# A helical minibinder against a DUF6922 domain-containing protein

The target is a DUF6922 domain-containing protein from the bacterial candidate phyla, and the sequence used here may cover only one domain of it.

Target sequence: MKKKKMSLPQNNAAQFRHLFWFLNAGKLDVSQDKNLIIHQVLSHGSMDDVRRLFQMYGQPTIRREFKKPKPGLYYPSILNFVQYLLGVKKLDKKKYLKKIYAAPLRNFRR

The site is mostly helical. The target's Met47, Val50, Phe54, Ile78, Phe81, Tyr84 and Leu85 offer a largely nonpolar surface, accompanied by the polar Arg51, Gln59 and Ser77 and by Gly87 in a loop.

The starting minibinder has 76 residues: NSKKSLLELARKVLRKLKEQGANTVEEFNKVMDEVKEENPGLTEEEKEKLHQIGAKIFVLGLGTDEEIEKLVKKYE

From the binder's helix 2, Val25 rests on the target's Ile78 and Phe81, and Phe28 also meets Phe81. Helix 3 supplies the rest of the interface, from Glu48 to Val59. None of these binders has been made or assayed; all structures and effects on binding are predictions. Each design is built on, and compared with, the best one so far, called the parent. Mutations always refer to the binder.

## Helix 3 along the target's Tyr84 and Leu85

H51G removes the side chain of the binder's His51, which lies against the target's Tyr84. The design is about as good a predicted binder as the parent, which stays in place. Gly51 only grazes Tyr84, while the backbone of the binder's Phe58 gains a hydrogen bond to the target's Arg51. Either the histidine contributes little, or the new bond makes up for its loss.

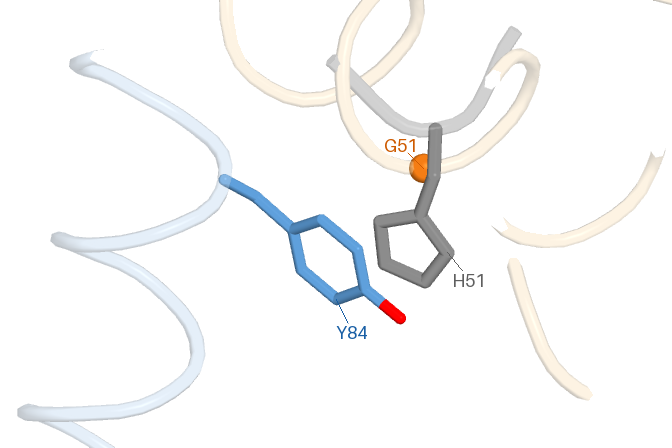
H51G beside the target's Tyr84, with the old side chain in gray, the new residue in orange and target residues in blue, as in all the close-ups. These views use one predicted model apiece and draw its polar contacts as dashes; the text goes by what most predictions agree on, which may be fewer bonds.

K56M replaces the binder's Lys56, which donates a hydrogen bond to the backbone of the target's Leu85. Predicted binding is essentially unchanged, and the mutation is not kept. Met56 makes only a glancing contact with Leu85, and the binder's Glu48 and Ala55 lose touch with the target's Lys89 and Tyr84, respectively. The hydrogen bond seems dispensable, at least when a similarly long, flexible side chain takes the lysine's place.

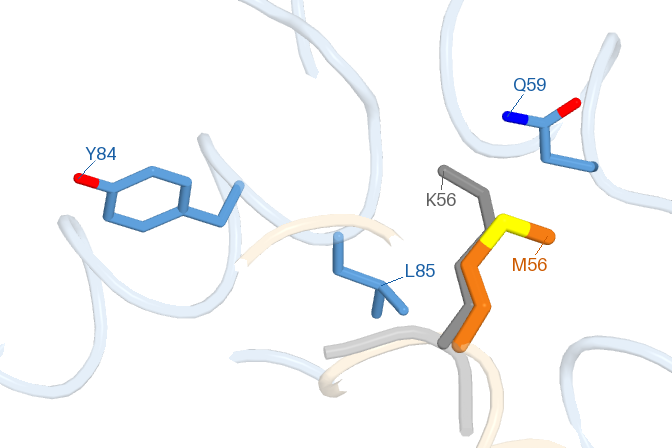
K56M with the target's Gln59, Tyr84 and Leu85.

A55T+K56L changes that lysine together with the binder's Ala55, whose methyl group sits among the target's Phe81, Tyr84 and Leu85. The result is a poorer predicted binder, with no reliable placement on the target. Threonine adds a branch and a hydroxyl in what looks like a tight space, and leucine cannot make the lysine's hydrogen bond. Either or both could be responsible.

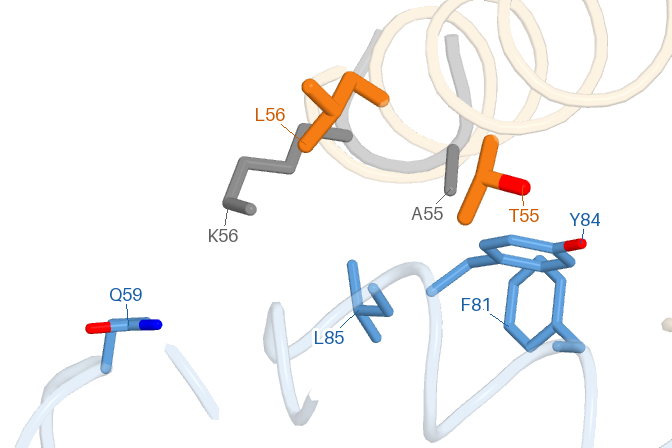
A55T+K56L with the target's Gln59, Phe81, Tyr84 and Leu85.

H51R puts a long, positively charged side chain where the binder's histidine meets the target's Tyr84. This design is a poorer predicted binder than the parent, and its docking is uncertain. Since glycine is tolerated here, losing the histidine ring is an unlikely explanation. Arginine's own length or charge more probably fits badly.

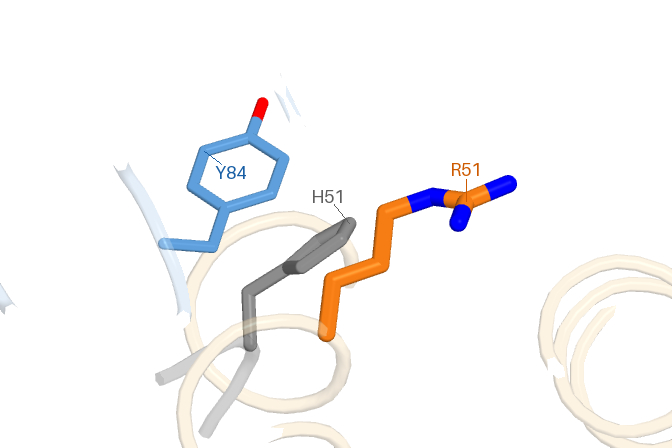
H51R next to the target's Tyr84.

## The end of helix 3 and its neighbors

F58Y+V59D alters adjacent hydrophobic residues of the binder. Phe58 lies against the target's Met47 and Phe81, while Val59 nestles among Val50, Phe81 and Leu85 and hydrogen-bonds through its backbone to the target's Arg51. The pair gives a poorer predicted binder, for which no dependable complex emerges. Both mutations bring polar groups onto a greasy surface. Burying aspartate is usually costly, but this design cannot separate its effect from the tyrosine's.

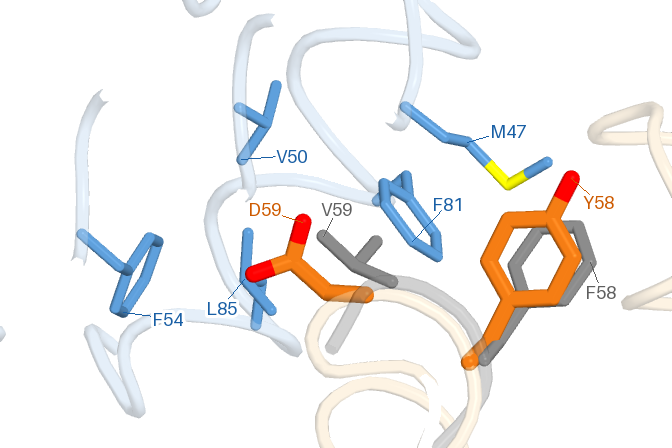
F58Y+V59D laid onto the parent's pose, with the target's Met47, Val50, Phe54, Phe81 and Leu85.

F58Y alone adds just a hydroxyl to the binder ring that contacts the target's Met47 and Phe81. It too is a poorer predicted binder, without a trustworthy docked position. The hydroxyl may lack room or a hydrogen-bonding partner. Because this mutation is enough to do harm, the previous design says little about Asp59.

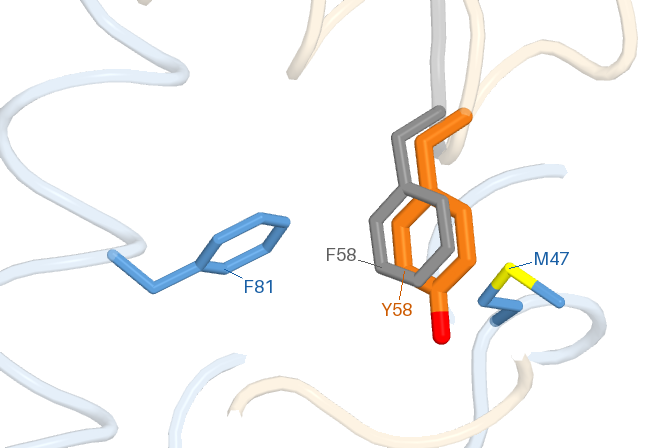
F58Y with the target's Met47 and Phe81.

K56R keeps the positive charge of the binder's Lys56, the hydrogen-bond donor to the backbone of the target's Leu85. The parent remains the better predicted binder, and the variant's position on the target is unresolved. Uncharged methionine is tolerated here, so shape may matter more than charge: the broad guanidinium group may not fit where a slender chain does.

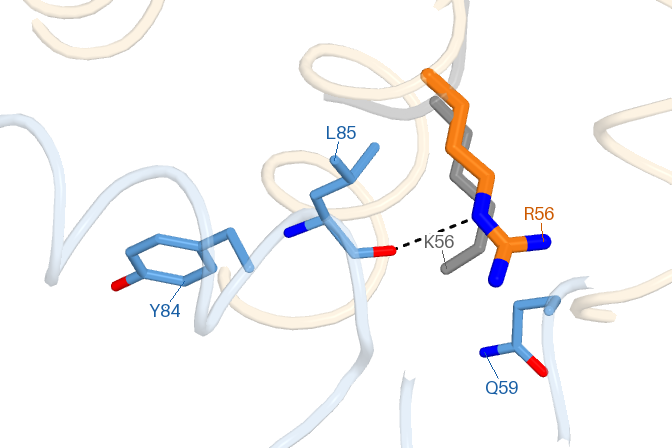
K56R with the target's Gln59, Tyr84 and Leu85.

L60I swaps the binder's Leu60, which only brushes the target's Arg51, for its isomer. The design is neither a better nor a poorer predicted binder to any clear degree, so leucine stays. Ile60 has no persistent contact with the target. Rearranging a side chain of this size at the rim apparently gives up little and adds little.

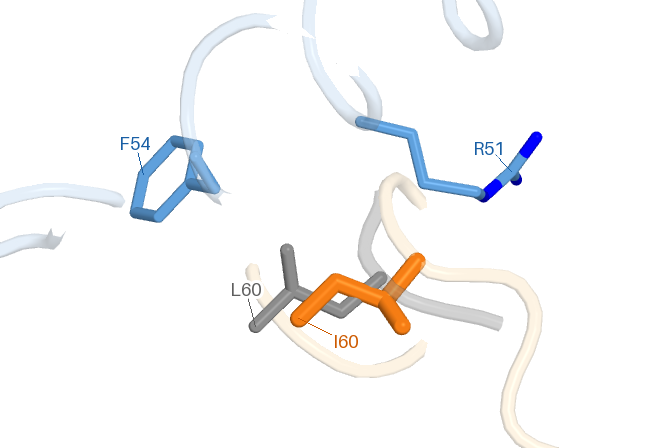
L60I near the target's Arg51 and Phe54.

## The middle of helix 3, facing the target's Phe81 and Leu85

A55N places an amide where the binder's alanine meets the target's Phe81, Tyr84 and Leu85. A poorer predicted binder results, and it cannot be docked with confidence. Asparagine is larger than alanine and needs hydrogen-bonding partners, which these mostly nonpolar surroundings are unlikely to supply.

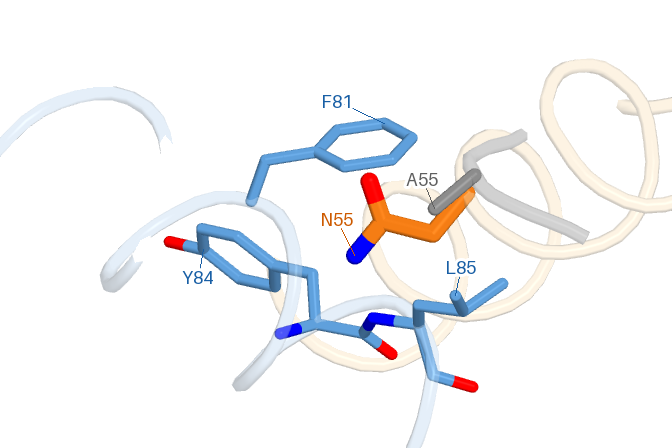
A55N laid onto the parent's pose, with the target's Phe81, Tyr84 and Leu85.

A55R exchanges the same methyl group, enclosed by the same target residues, for a long, charged side chain. Again the design is a poorer predicted binder with an uncertain binding mode. Arginine suits helices well, so the likelier trouble is that it holds helix 3 away from the target.

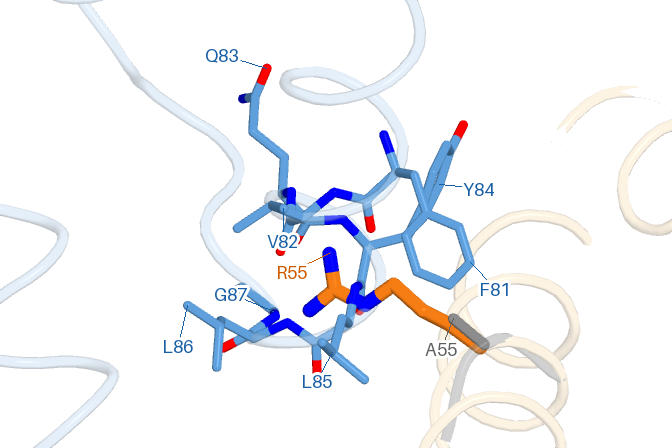
A55R laid onto the parent's pose, with the target's Phe81, Val82, Gln83, Tyr84, Leu85, Leu86 and Gly87.

A55L+F58I makes purely hydrophobic substitutions at the binder's Ala55 and Phe58, which both touch the target's Phe81 and between them reach Met47, Tyr84 and Leu85. The combination is a poorer predicted binder and finds no convincing position on the target. Nonpolar character alone is evidently not enough. Leucine may crowd position 55, or the shorter, β-branched isoleucine may fit position 58 badly; the effects cannot be told apart.

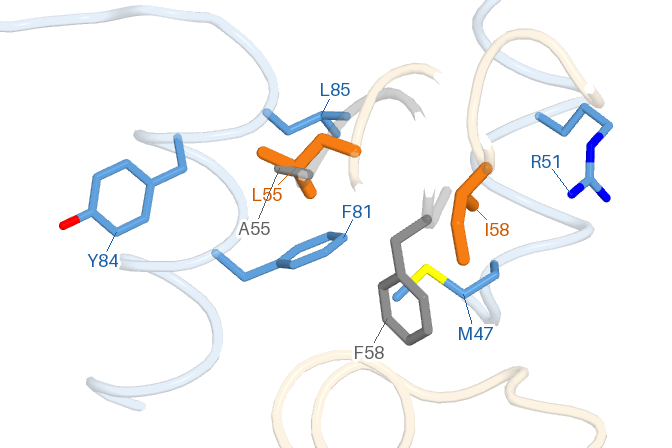
A55L+F58I with the target's Met47, Arg51, Phe81, Tyr84 and Leu85.

K56G strips the binder of the side chain that reaches the backbone of the target's Leu85. This makes a poorer predicted binder, whose placement is unreliable. Methionine gives up the same hydrogen bond at no evident cost, so the cause probably lies elsewhere. Glycine removes the long aliphatic chain as well, and may loosen helix 3 in the middle of its binding face.

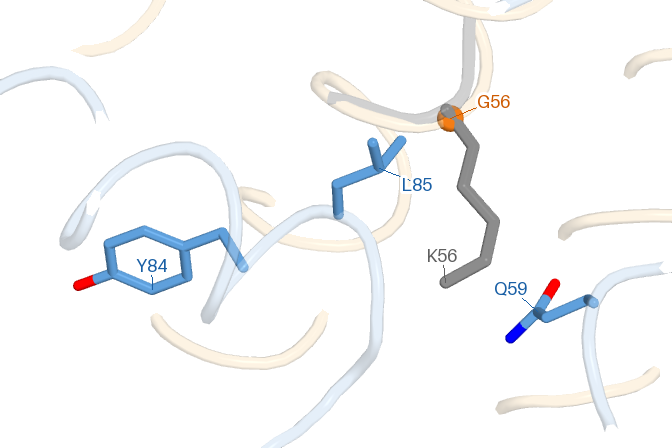
K56G laid onto the parent's pose, with the target's Gln59, Tyr84 and Leu85.

A55D introduces a negative charge at the binder's contact with the target's Phe81, Tyr84 and Leu85. Compared with the parent it is a poorer predicted binder, and no well-defined complex forms in the prediction. A carboxylate would have to shed water here with no obvious compensation. Every replacement tried at position 55 is also larger than alanine, so lack of space is the simplest shared explanation.

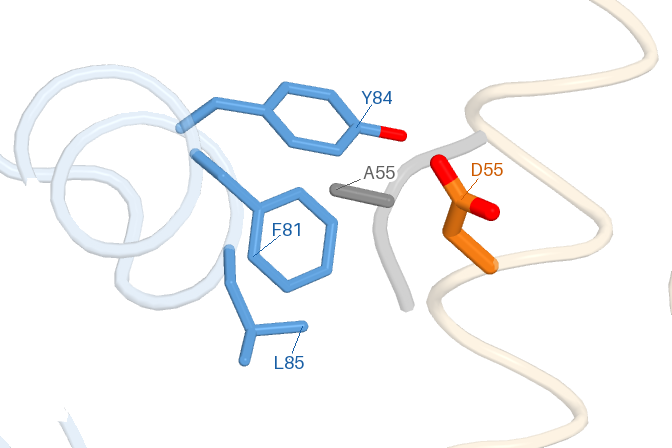
A55D with the target's Phe81, Tyr84 and Leu85.

## Helix 3 opposite the target's Met47 and Phe54

F58M trades the binder's aromatic ring, which rests on the target's Met47 and Phe81, for a flexible thioether chain. The design is a far better predicted binder and becomes the parent. Met58 keeps the contact with Met47 but not with Phe81, and its backbone hydrogen-bonds to the target's Arg51. The binder's Val59 now also reaches the target's Phe54.

The same hydrogen bond appears with H51G without a net benefit, so it may not explain much by itself. More plausibly, a slim, adaptable nonpolar side chain lets the helix settle more closely than a rigid ring does, which also fits the result with tyrosine.

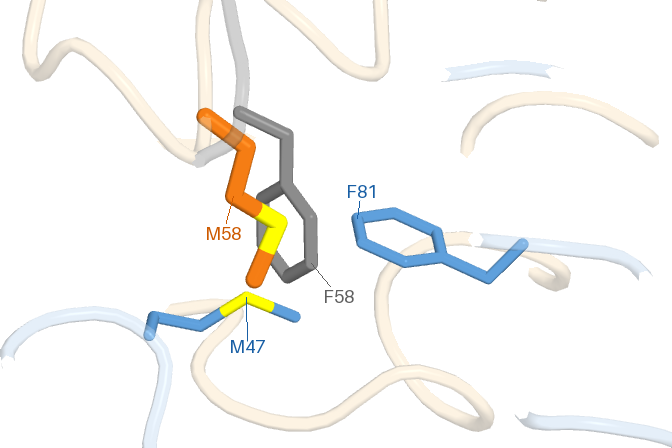
F58M with the target's Met47 and Phe81.

L60F enlarges the binder's Leu60, which in the new parent lies against the target's Phe54. It yields a better predicted binder and is carried forward alongside F58M. Phe60 keeps the contact with Phe54, while the binder's Val59 loses it. An aromatic ring probably covers the target's ring more fully than leucine does. The earlier isoleucine, tried on a different parent, offers no such broad face.

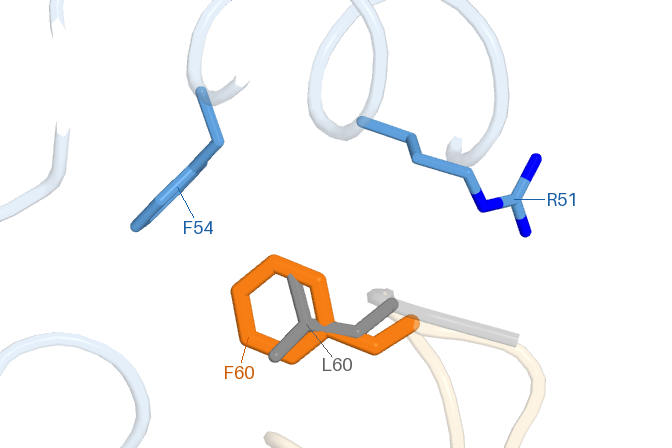
L60F with the target's Arg51 and Phe54.

## The edges of the interface

E48D+L62P shortens the binder's Glu48, which lies against the target's Tyr84 and Lys89, and replaces Leu62, a binder loop residue with no lasting target contact. Together they make a better predicted binder, and both are kept. Asp48 hydrogen-bonds to Tyr84 and no longer touches Lys89, Pro62 makes no regular contact either, and the binder's Met58 now reaches the target's Phe81. The shorter acid may be better placed to meet the tyrosine, and proline may stiffen the loop after helix 3. Neither is tested alone, so the credit cannot be assigned.

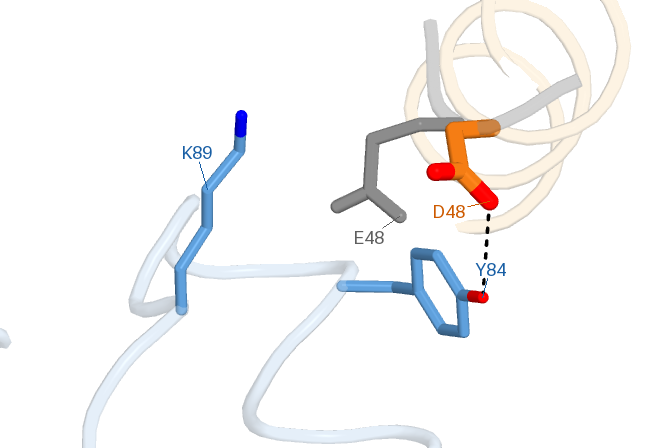
E48D with the target's Tyr84 and Lys89.

## The complex as a whole

The best design carries E48D+F58M+L60F+L62P. It is a far better predicted binder than the starting one, and its interface is modelled with confidence.

Final sequence: NSKKSLLELARKVLRKLKEQGANTVEEFNKVMDEVKEENPGLTEEEKDKLHQIGAKIMVFGPGTDEEIEKLVKKYE

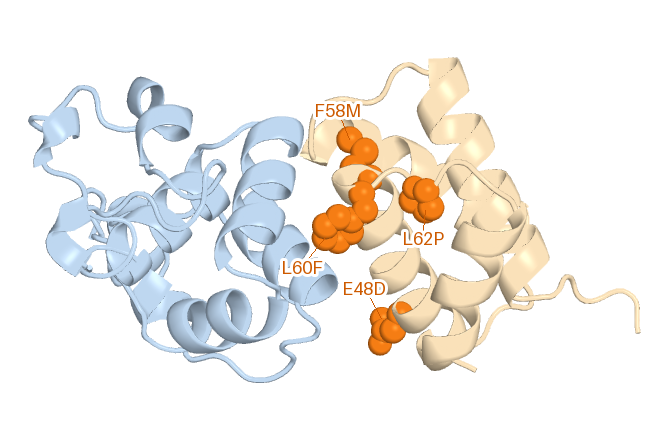
The final complex, with the target in pale blue, the binder in pale orange and the side chains that differ from the start as orange spheres.

## What the target wants from a binder

The predictions favor a close-fitting, nonpolar face around the target's Phe81 and Leu85. On the binder, this means a small alanine at 55, a flexible methionine at 58 against the target's Met47 and Phe81, and an aromatic ring at 60 against the target's Phe54. Binder residues Val25, Phe28 and Val59 complete this face, and Val59 adds a backbone hydrogen bond to the target's Arg51, though none of them is varied alone.

Beside the target's Tyr84, the binder keeps His51, which appears dispensable, and the untested Gln52. A hydrogen-bonding Asp48 is favored there in combination with Pro62 in the loop. Binder position 56 accepts a long, slender side chain, either lysine or methionine.

The predictions argue against larger polar or charged residues at binder position 55, and probably any added bulk there, as well as tyrosine at 58, arginine at 51 or 56, and glycine at 56.